# A minibinder against a Fic family protein from Gammaproteobacteria

Target sequence: VLDGKRVLGLPREIQEVRNAFSAYEVMPEWQPSLRDDLLAAHALLMHGLIDDAGSYRRGGVGIYRGERLLHMAPPANRVPQLMDDLLAWLSRCELHPLIASCVFHFEFEFIHPFAGGNRRMGRLWQTLI

Starting binder: DEDRVVEVDDDSEETKKLFKRFAKIHLKKLTKLATFLLKEYGNPEDFKSVKEIIKLRKKVISQ

Predicted starting complex, target first:
């Protein structure tokens, strides 16, 4: 047996599991429409995996499959306002939770607010809502 | 098959044009999704919340 890195012991994969448990354990304390809670959740979920866990992205991003552009996300400098608008909408929303969570998730993927972990954050937040 | 996230220059005119194009595509998809969900699960009062998020998205495109 090597030093535990090869089969089940990649440090990244272990960190991902620990982060997920931590986030799900704290999840009942978060309110889905609060920015500080959203950022705290991203910090827990992405801890040790990316440099800017808990912060919105600072640069522009495009999403590709091969050479095909699938999505061009909003400019980074617009992300804070776009997210505040989405969260304010969620706080005022009187929709059925199924509808609200689907619409929020769709908007979240459009904004793509973090440098990494957007899929995991989106699924976590959809579950919370 | 995995999507990849690539850094882009927010200040380039090409990036700005591409964002507006994809924002318009997204608005159309959002409208279809919200309409479907309201038809299947919603009440008449729910249209107000859906109209509000669509209005917010239209504002993004006009910027």
């Amino acid at each position: 047996v090597l030093d535990g890195k090869r089969v089940l012991g990649l440090p990244r994969e272990i960190q991902e599991v620990r982060n997920a448990f931590s986030a799900y354990e704290v999840m009942p304390e978060w309110q889905p429409s609060l920015r500080d809670d959203l950022l705290a959740a991203h910090a827990l979920l992405m801890h040790g995996l990316i440099d800017d866990a808990g912060s919105y992205r600072r640069g522009g991003v495009g999403i590709y499959r091969g050479e095909r552009l699938l999505h061009m996300a909003p400019p980074a400098n617009r992300v804070p306002q776009l997210m505040d608008d989405l969260l304010a909408w969620l706080s005022r929303c009187e929709l059925h939770p199924l509808i609200a969570s689907c619409v929020f998730h769709f908007e979240f993927e459009f904004i793509h607010p973090f440098a990494g972990g957007n899929r995991r954050m989106g699924r976590l937040w959809q579950t919370l809502i | 098959d995995e999507d990849r996230v690539v850094e882009v220059d927010d200040d380039s005119e090409e990036t700005k044009k591409l964002f507006k194009r994809f924002a318009k595509i997204h608005l159309k998809k959002l409208t279809k999704l919200a309409t479907f969900l309201l038809k299947e699960y919603g009440n008449p009062e729910d249209f107000k919340s859906v109209k509000e998020i669509i209005k917010l998205r239209k504002k993004v495109i006009s910027q």

All structures and binding effects described here are computed predictions, and none comes from measurement.

## The strand and the helical contacts

The first round makes the edits E7P, D10K and L56E. Their predicted effect is to reduce binding relative to the template, the best design so far, which here is the starting binder. Binder D10 hydrogen-bonds to the backbone of target G60 and A76, and lysine keeps neither bond. Binder L56 rests against target D85, a contact that glutamate gives up, perhaps through charge repulsion. Either loss could matter, while position 7 stays marginal.

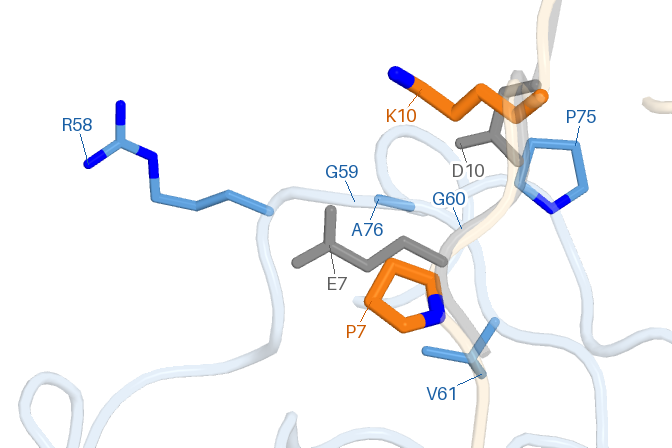
Binder edits D10K and E7P near target G60, V61 and A76, with old side chains gray, new ones orange and target residues blue. Only one of the repeated predictions is pictured each time, with dashes for its possible hydrogen bonds; the text counts only contacts that most of the models share.

The complex with the F19L, F22W, S49D variant is predicted to be far weaker than the template's. No reliable pose emerges, so only the old contacts offer clues. Binder F19 lies across target M72 through P75 and F110, and binder F22 covers target L69 through H71. Leucine may underfill the first site, or tryptophan crowd the second.

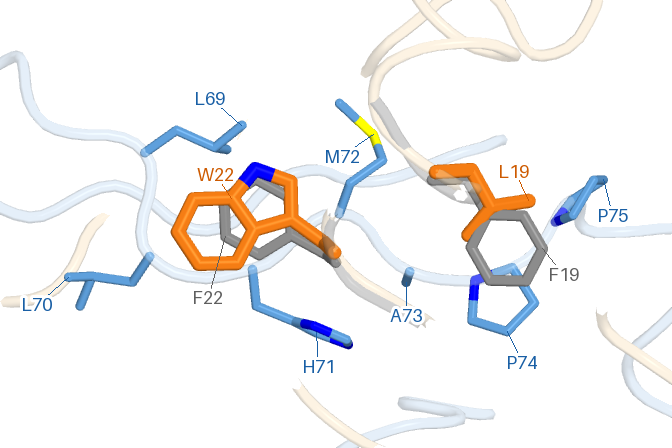
Binder edits F19L and F22W beside target L69 through P75.

If R4K, E7D and V60L are engineered into the binder, the target is expected to find it an essentially unchanged partner. Lysine loses the arginine's hydrogen bond to target G66 but keeps the backbone pairing with target Y64, which needs no particular side chain. Binder L60 reaches target F110 as well as L82, with no net benefit.

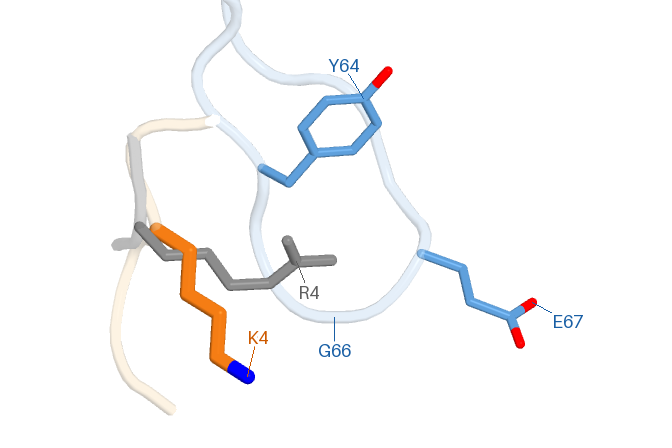
Binder edit R4K near target Y64 and G66.

Together, E2K, V5I and L38R leave predicted binding about the same. Binder I5 adds target H112 to its contact with V61, but binder K2 approaches the like-charged target R65, and binder R38 makes no lasting contact. Small gains and losses may cancel.

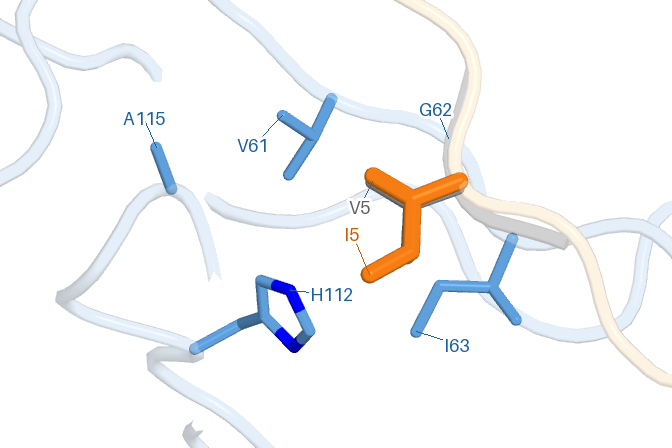
Binder edit V5I near target V61 and H112.

What D1N, R4Q and E52G do to modelled binding is essentially nothing. Glutamine also preserves the backbone pairing with target Y64. Glycine removes binder E52's salt bridge to target R92, suggesting that this bridge is dispensable.

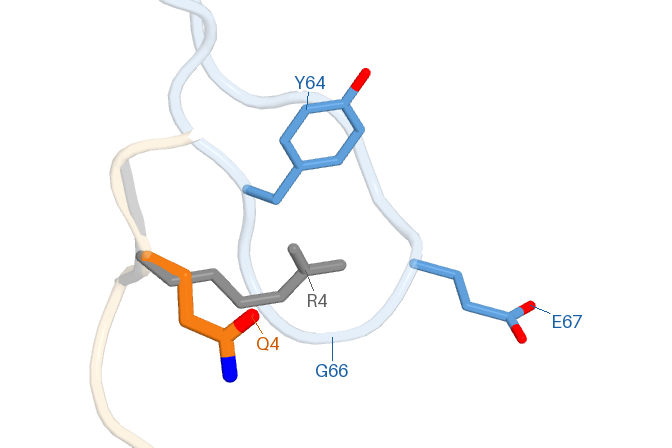
Binder edit R4Q near target Y64 and G66.

## The second helix, facing target W89 and E107

With S49D alone, the complex is predicted to be about as tight as the template's. Aspartate retains the serine's contacts with target W89 and L95, touches C93 and hydrogen-bonds to the backbone of E94. Its tolerance here points to the edits at 19 and 22 as the likelier trouble in the second round.

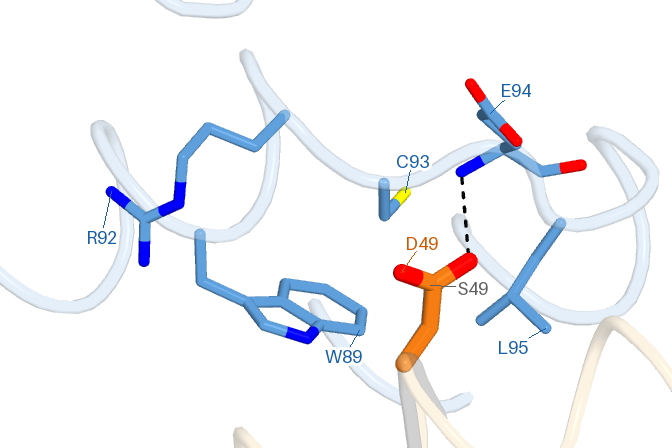
Binder edit S49D beside target W89, C93, E94 and L95.

Given R57N, the binder becomes a far tighter predicted partner, and this variant is the new template. Binder R57 forms a salt bridge with target E107 and leans on F110, whereas asparagine offers E107 a neutral hydrogen bond. Binder H26 also settles against E107. The contacts do not fully explain the gain, but a compact amide may fit beside this glutamate with less crowding than a long, flexible arginine.

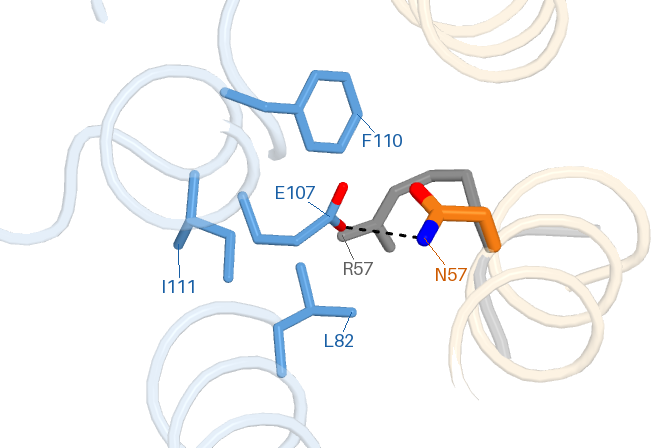
Binder edit R57N near target E107 and F110.

## The first helix and the target's 60–75 segment

The edits V8K, A23F and Q63W sharply reduce predicted binding. Binder K8 adds a hydrogen bond to target Y64, binder F23 meets target F110 as alanine does, and binder W63 trades a hydrogen bond to target R78 for contact with R78 and L82. Meanwhile, binder V60 loses its hold on target R78 and F110. The added bulk may disturb the seating of the helices, though no single edit can be blamed.

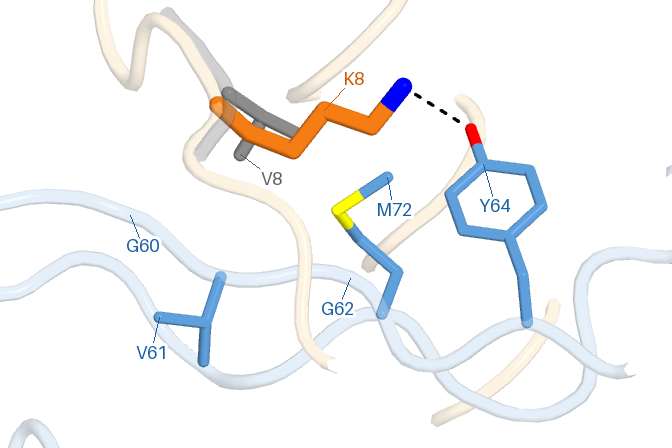
Binder edit V8K near target G60, V61, Y64 and M72.

The computed effect of D1G, E2R and F19Y is negligible. The binder's first two residues only graze the target. Tyrosine keeps the phenylalanine's contacts with target A73, P74, P75 and F110, consistent with a site that suits a flat aromatic ring.

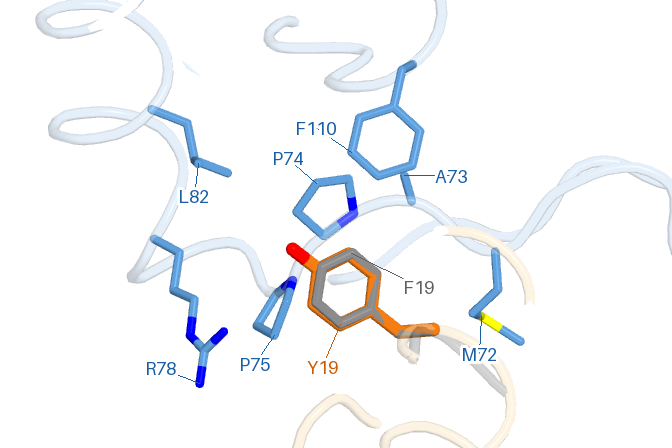
Binder edit F19Y beside target A73, P74, P75 and F110.

S49D, now tried alongside N57, again gives a complex predicted to match the template's. In this template the serine already bonds to the backbone of target E94, so aspartate may have little to add. A new salt bridge from binder K48 to E94 brings no evident gain.

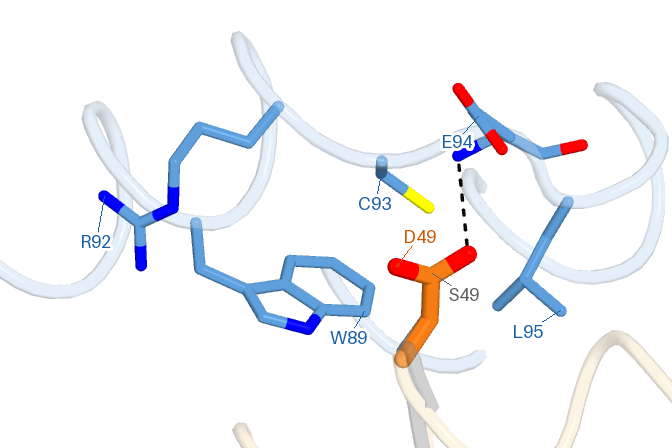
Binder edit S49D beside target W89, E94 and L95.

With D3G, F22H and L38I, the target is expected to find the binder a tighter partner, and all three edits pass into the template. Histidine preserves the ring contacts with target L69, H71 and M72 and adds a hydrogen bond to the backbone of L70, which phenylalanine cannot offer. Glycine forfeits a salt bridge to target R65, although binder D1 now bonds to that residue. Binder I38 only skims target I99. The histidine is a plausible contributor, but it is not tested alone.

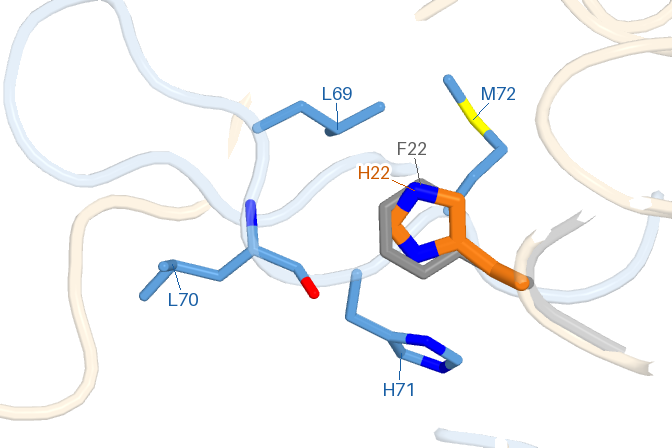
Binder edit F22H beside target L69, L70, H71 and M72.

## The contacts around target Y64 and F106

Combining V6E, H26N and D46K greatly reduces modelled binding. Binder N26 still touches target F106 and F110 but lacks the histidine's hydrogen bond to E107. Binder K46 largely leaves target L95, where aspartate rests. Binder E6 keeps the strand pairing but lays a charge against target Y64 in place of a hydrophobic valine. Any of these could contribute.

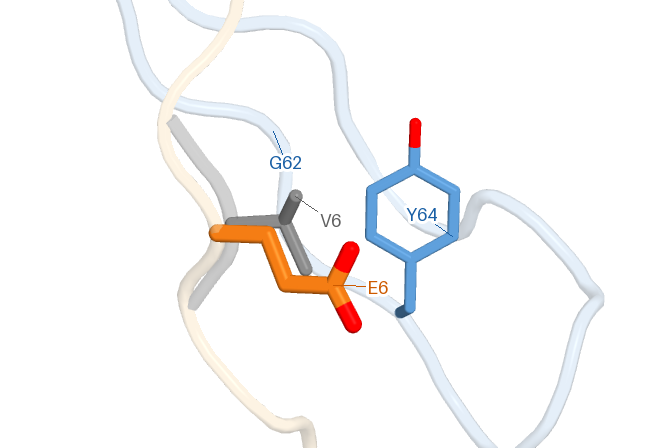
Binder edit V6E near target G62 and Y64.

E7L, L18A and L30I make essentially no difference to predicted binding. Binder A18 gives up target L69 but retains M72, while binder I30 adds target V103 to F106 and E107. Position 7 remains peripheral. These hydrophobic contacts appear to allow some reshaping.

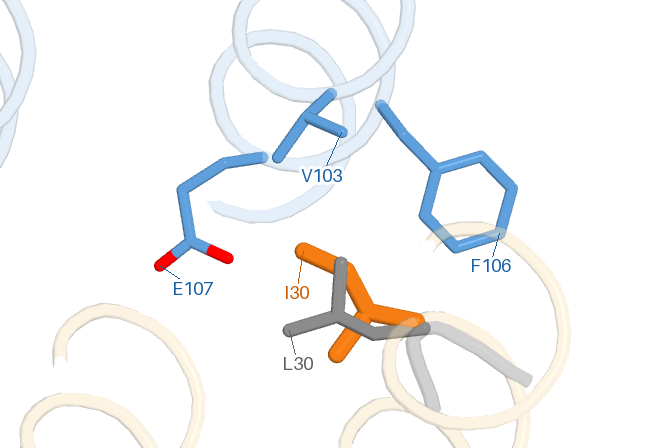
Binder edit L30I near target V103, F106 and E107.

## The target's 89–95 segment and the binder's ends

The V5P, S49D, V50A variant is predicted to bind more tightly than the template and takes its place. Binder D49 again engages target C93 and the backbone of E94, with binder K48 bridging to E94. Proline loosens position 5's contact with target V61, and position 50 has no steady partner before or after. Since S49D alone is neutral in earlier templates, the gain may depend on the other edits or on the combination. The contacts do not settle it.

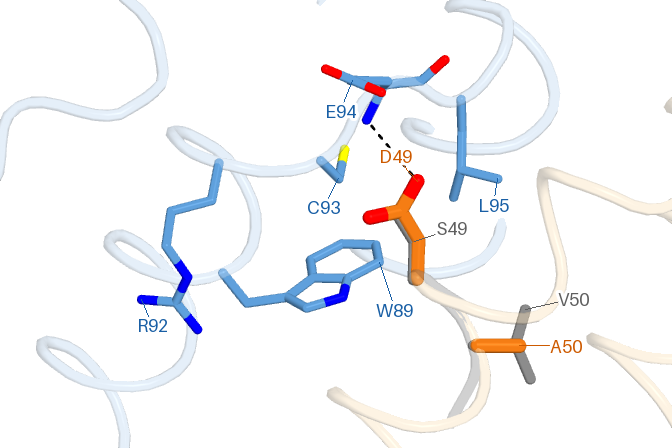
Binder edits S49D and V50A near target W89 through L95.

If E2D is introduced, the target is expected to find the binder much the same partner. Glutamate brushes target I63, L70 and R119, and aspartate merely brushes R65, so neither seems to anchor this end.

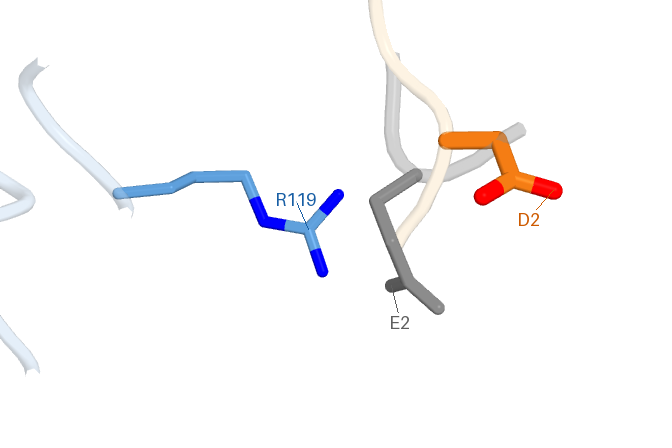
Binder edit E2D with target R119.

E2D together with L37Y and L56E strongly reduces predicted binding. This time binder D2 forms a salt bridge with target R119, while binder Y37 keeps the leucine's contact with target I99. Binder E56, however, sits close to the like-charged target D85. Both variants carrying L56E fare worse, which makes repulsion a reasonable suspect, although the larger tyrosine may also cost something.

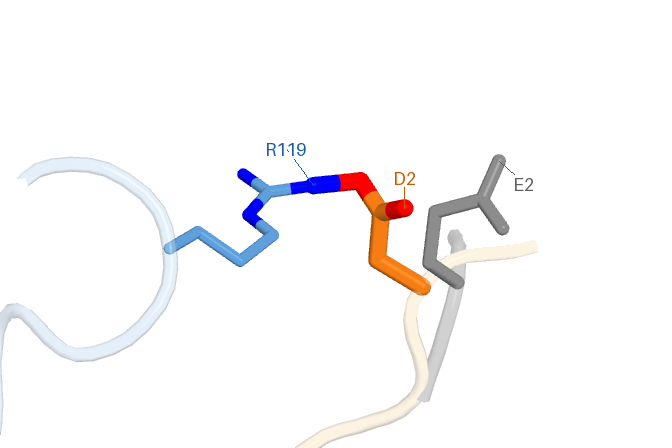
Binder edit E2D and target R119.

The computed effect of L33I, Y41N and Q63M is a large reduction in binding. Binder I33 still meets target F106, but binder N41 loses the tyrosine's contact with target I99, and binder M63 cannot replace the glutamine's hydrogen bond to target R78. Lost hydrophobic cover and a lost polar contact may both count.

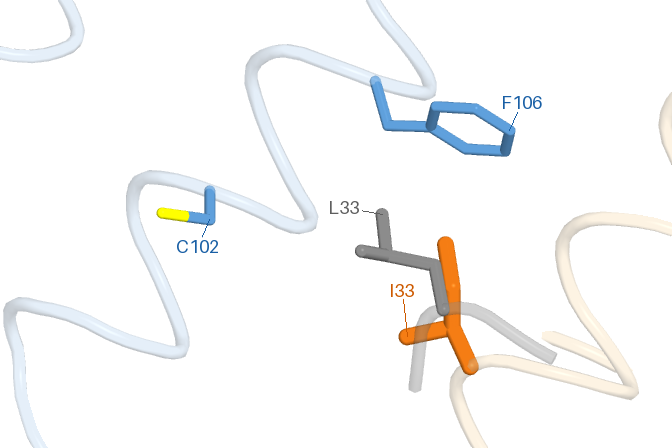
Binder edit L33I near target C102 and F106.

## The helices around target R78 and F110

The complex with the E7L, L30I, Q63E variant is predicted to hold about as tightly as the template's. Binder I30 again reaches target V103, and binder E63 turns the hydrogen bond with target R78 into a salt bridge. Unlike tryptophan and methionine, glutamate preserves a polar partner for that arginine, which may be why it is tolerated.

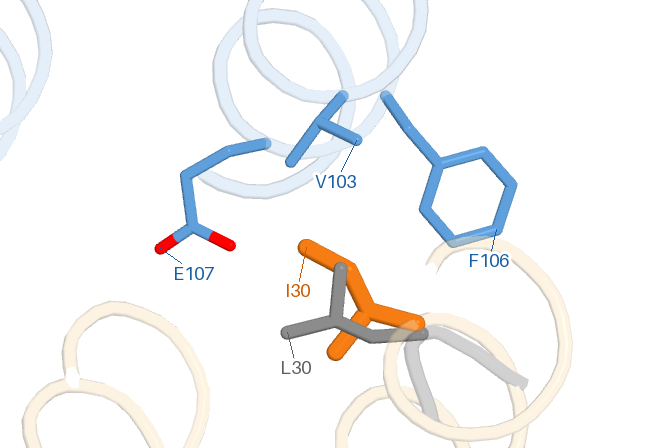
Binder edit L30I beside target V103, F106 and E107.

With F19Y, I38R and N57S, the binder is expected to be a far looser partner. Binder Y19 keeps the ring's contacts, and binder R38 has no steady partner. Both residues appear earlier in neutral variants, so suspicion falls on binder S57, which loses the hydrogen bond to target E107. Serine is probably too short, suggesting that asparagine offers more than the absence of arginine.

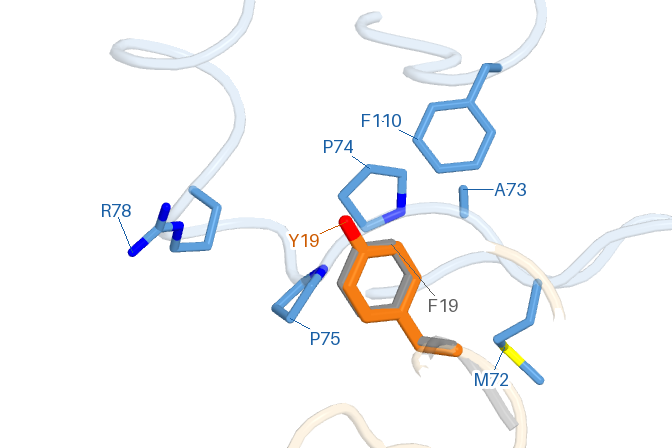
Binder edit F19Y near target M72, P74, P75 and F110.

## What the target asks of a binder

The best design carries D3G, V5P, F22H, L38I, S49D, V50A and R57N, and is predicted to bind far better than the starting binder.

Final binder: DEGRPVEVDDDSEETKKLFKRHAKIHLKKLTKLATFLIKEYGNPEDFKDAKEIIKLNKKVISQ

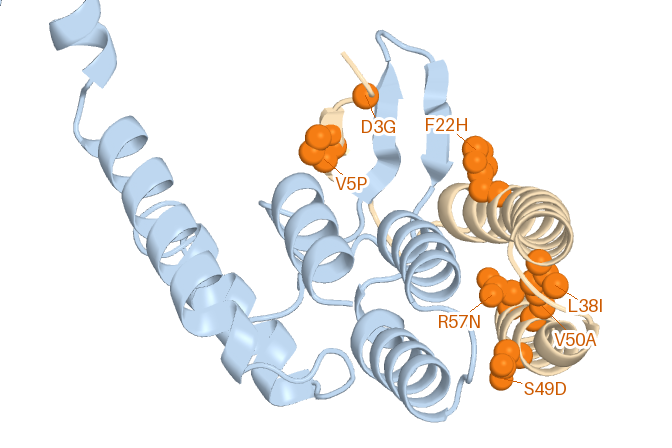
The whole final complex, with the target pale blue, the binder pale orange and side chains that differ from the start as orange spheres.

The predictions most clearly favor asparagine at binder position 57, hydrogen-bonded to target E107. The remaining preferences are less certain because they rest largely on grouped edits. They include H26 as another partner for target E107, phenylalanine or tyrosine at 19 against target P74, P75 and F110, and histidine at 22 beside the backbone of target L70.

The modelled interface also relies on backbone pairing from binder positions 4, 6 and 8 to target Y64, G62 and G60, followed by the hydrogen bonds of binder D10. Hydrophobic residues at binder positions 30, 33, 37 and 41 cover target F106 and I99. Serine or aspartate suits binder position 49, and glutamine or glutamate at 63 suits target R78.

The predictions argue against an acid at binder position 56 facing target D85, against removing the polar partners of target E107 and R78, and, more tentatively, against charges at binder positions 6 and 8 or extra bulk at 22 and 23. They favor a side chain of suitable length and polarity over simply adding salt bridges.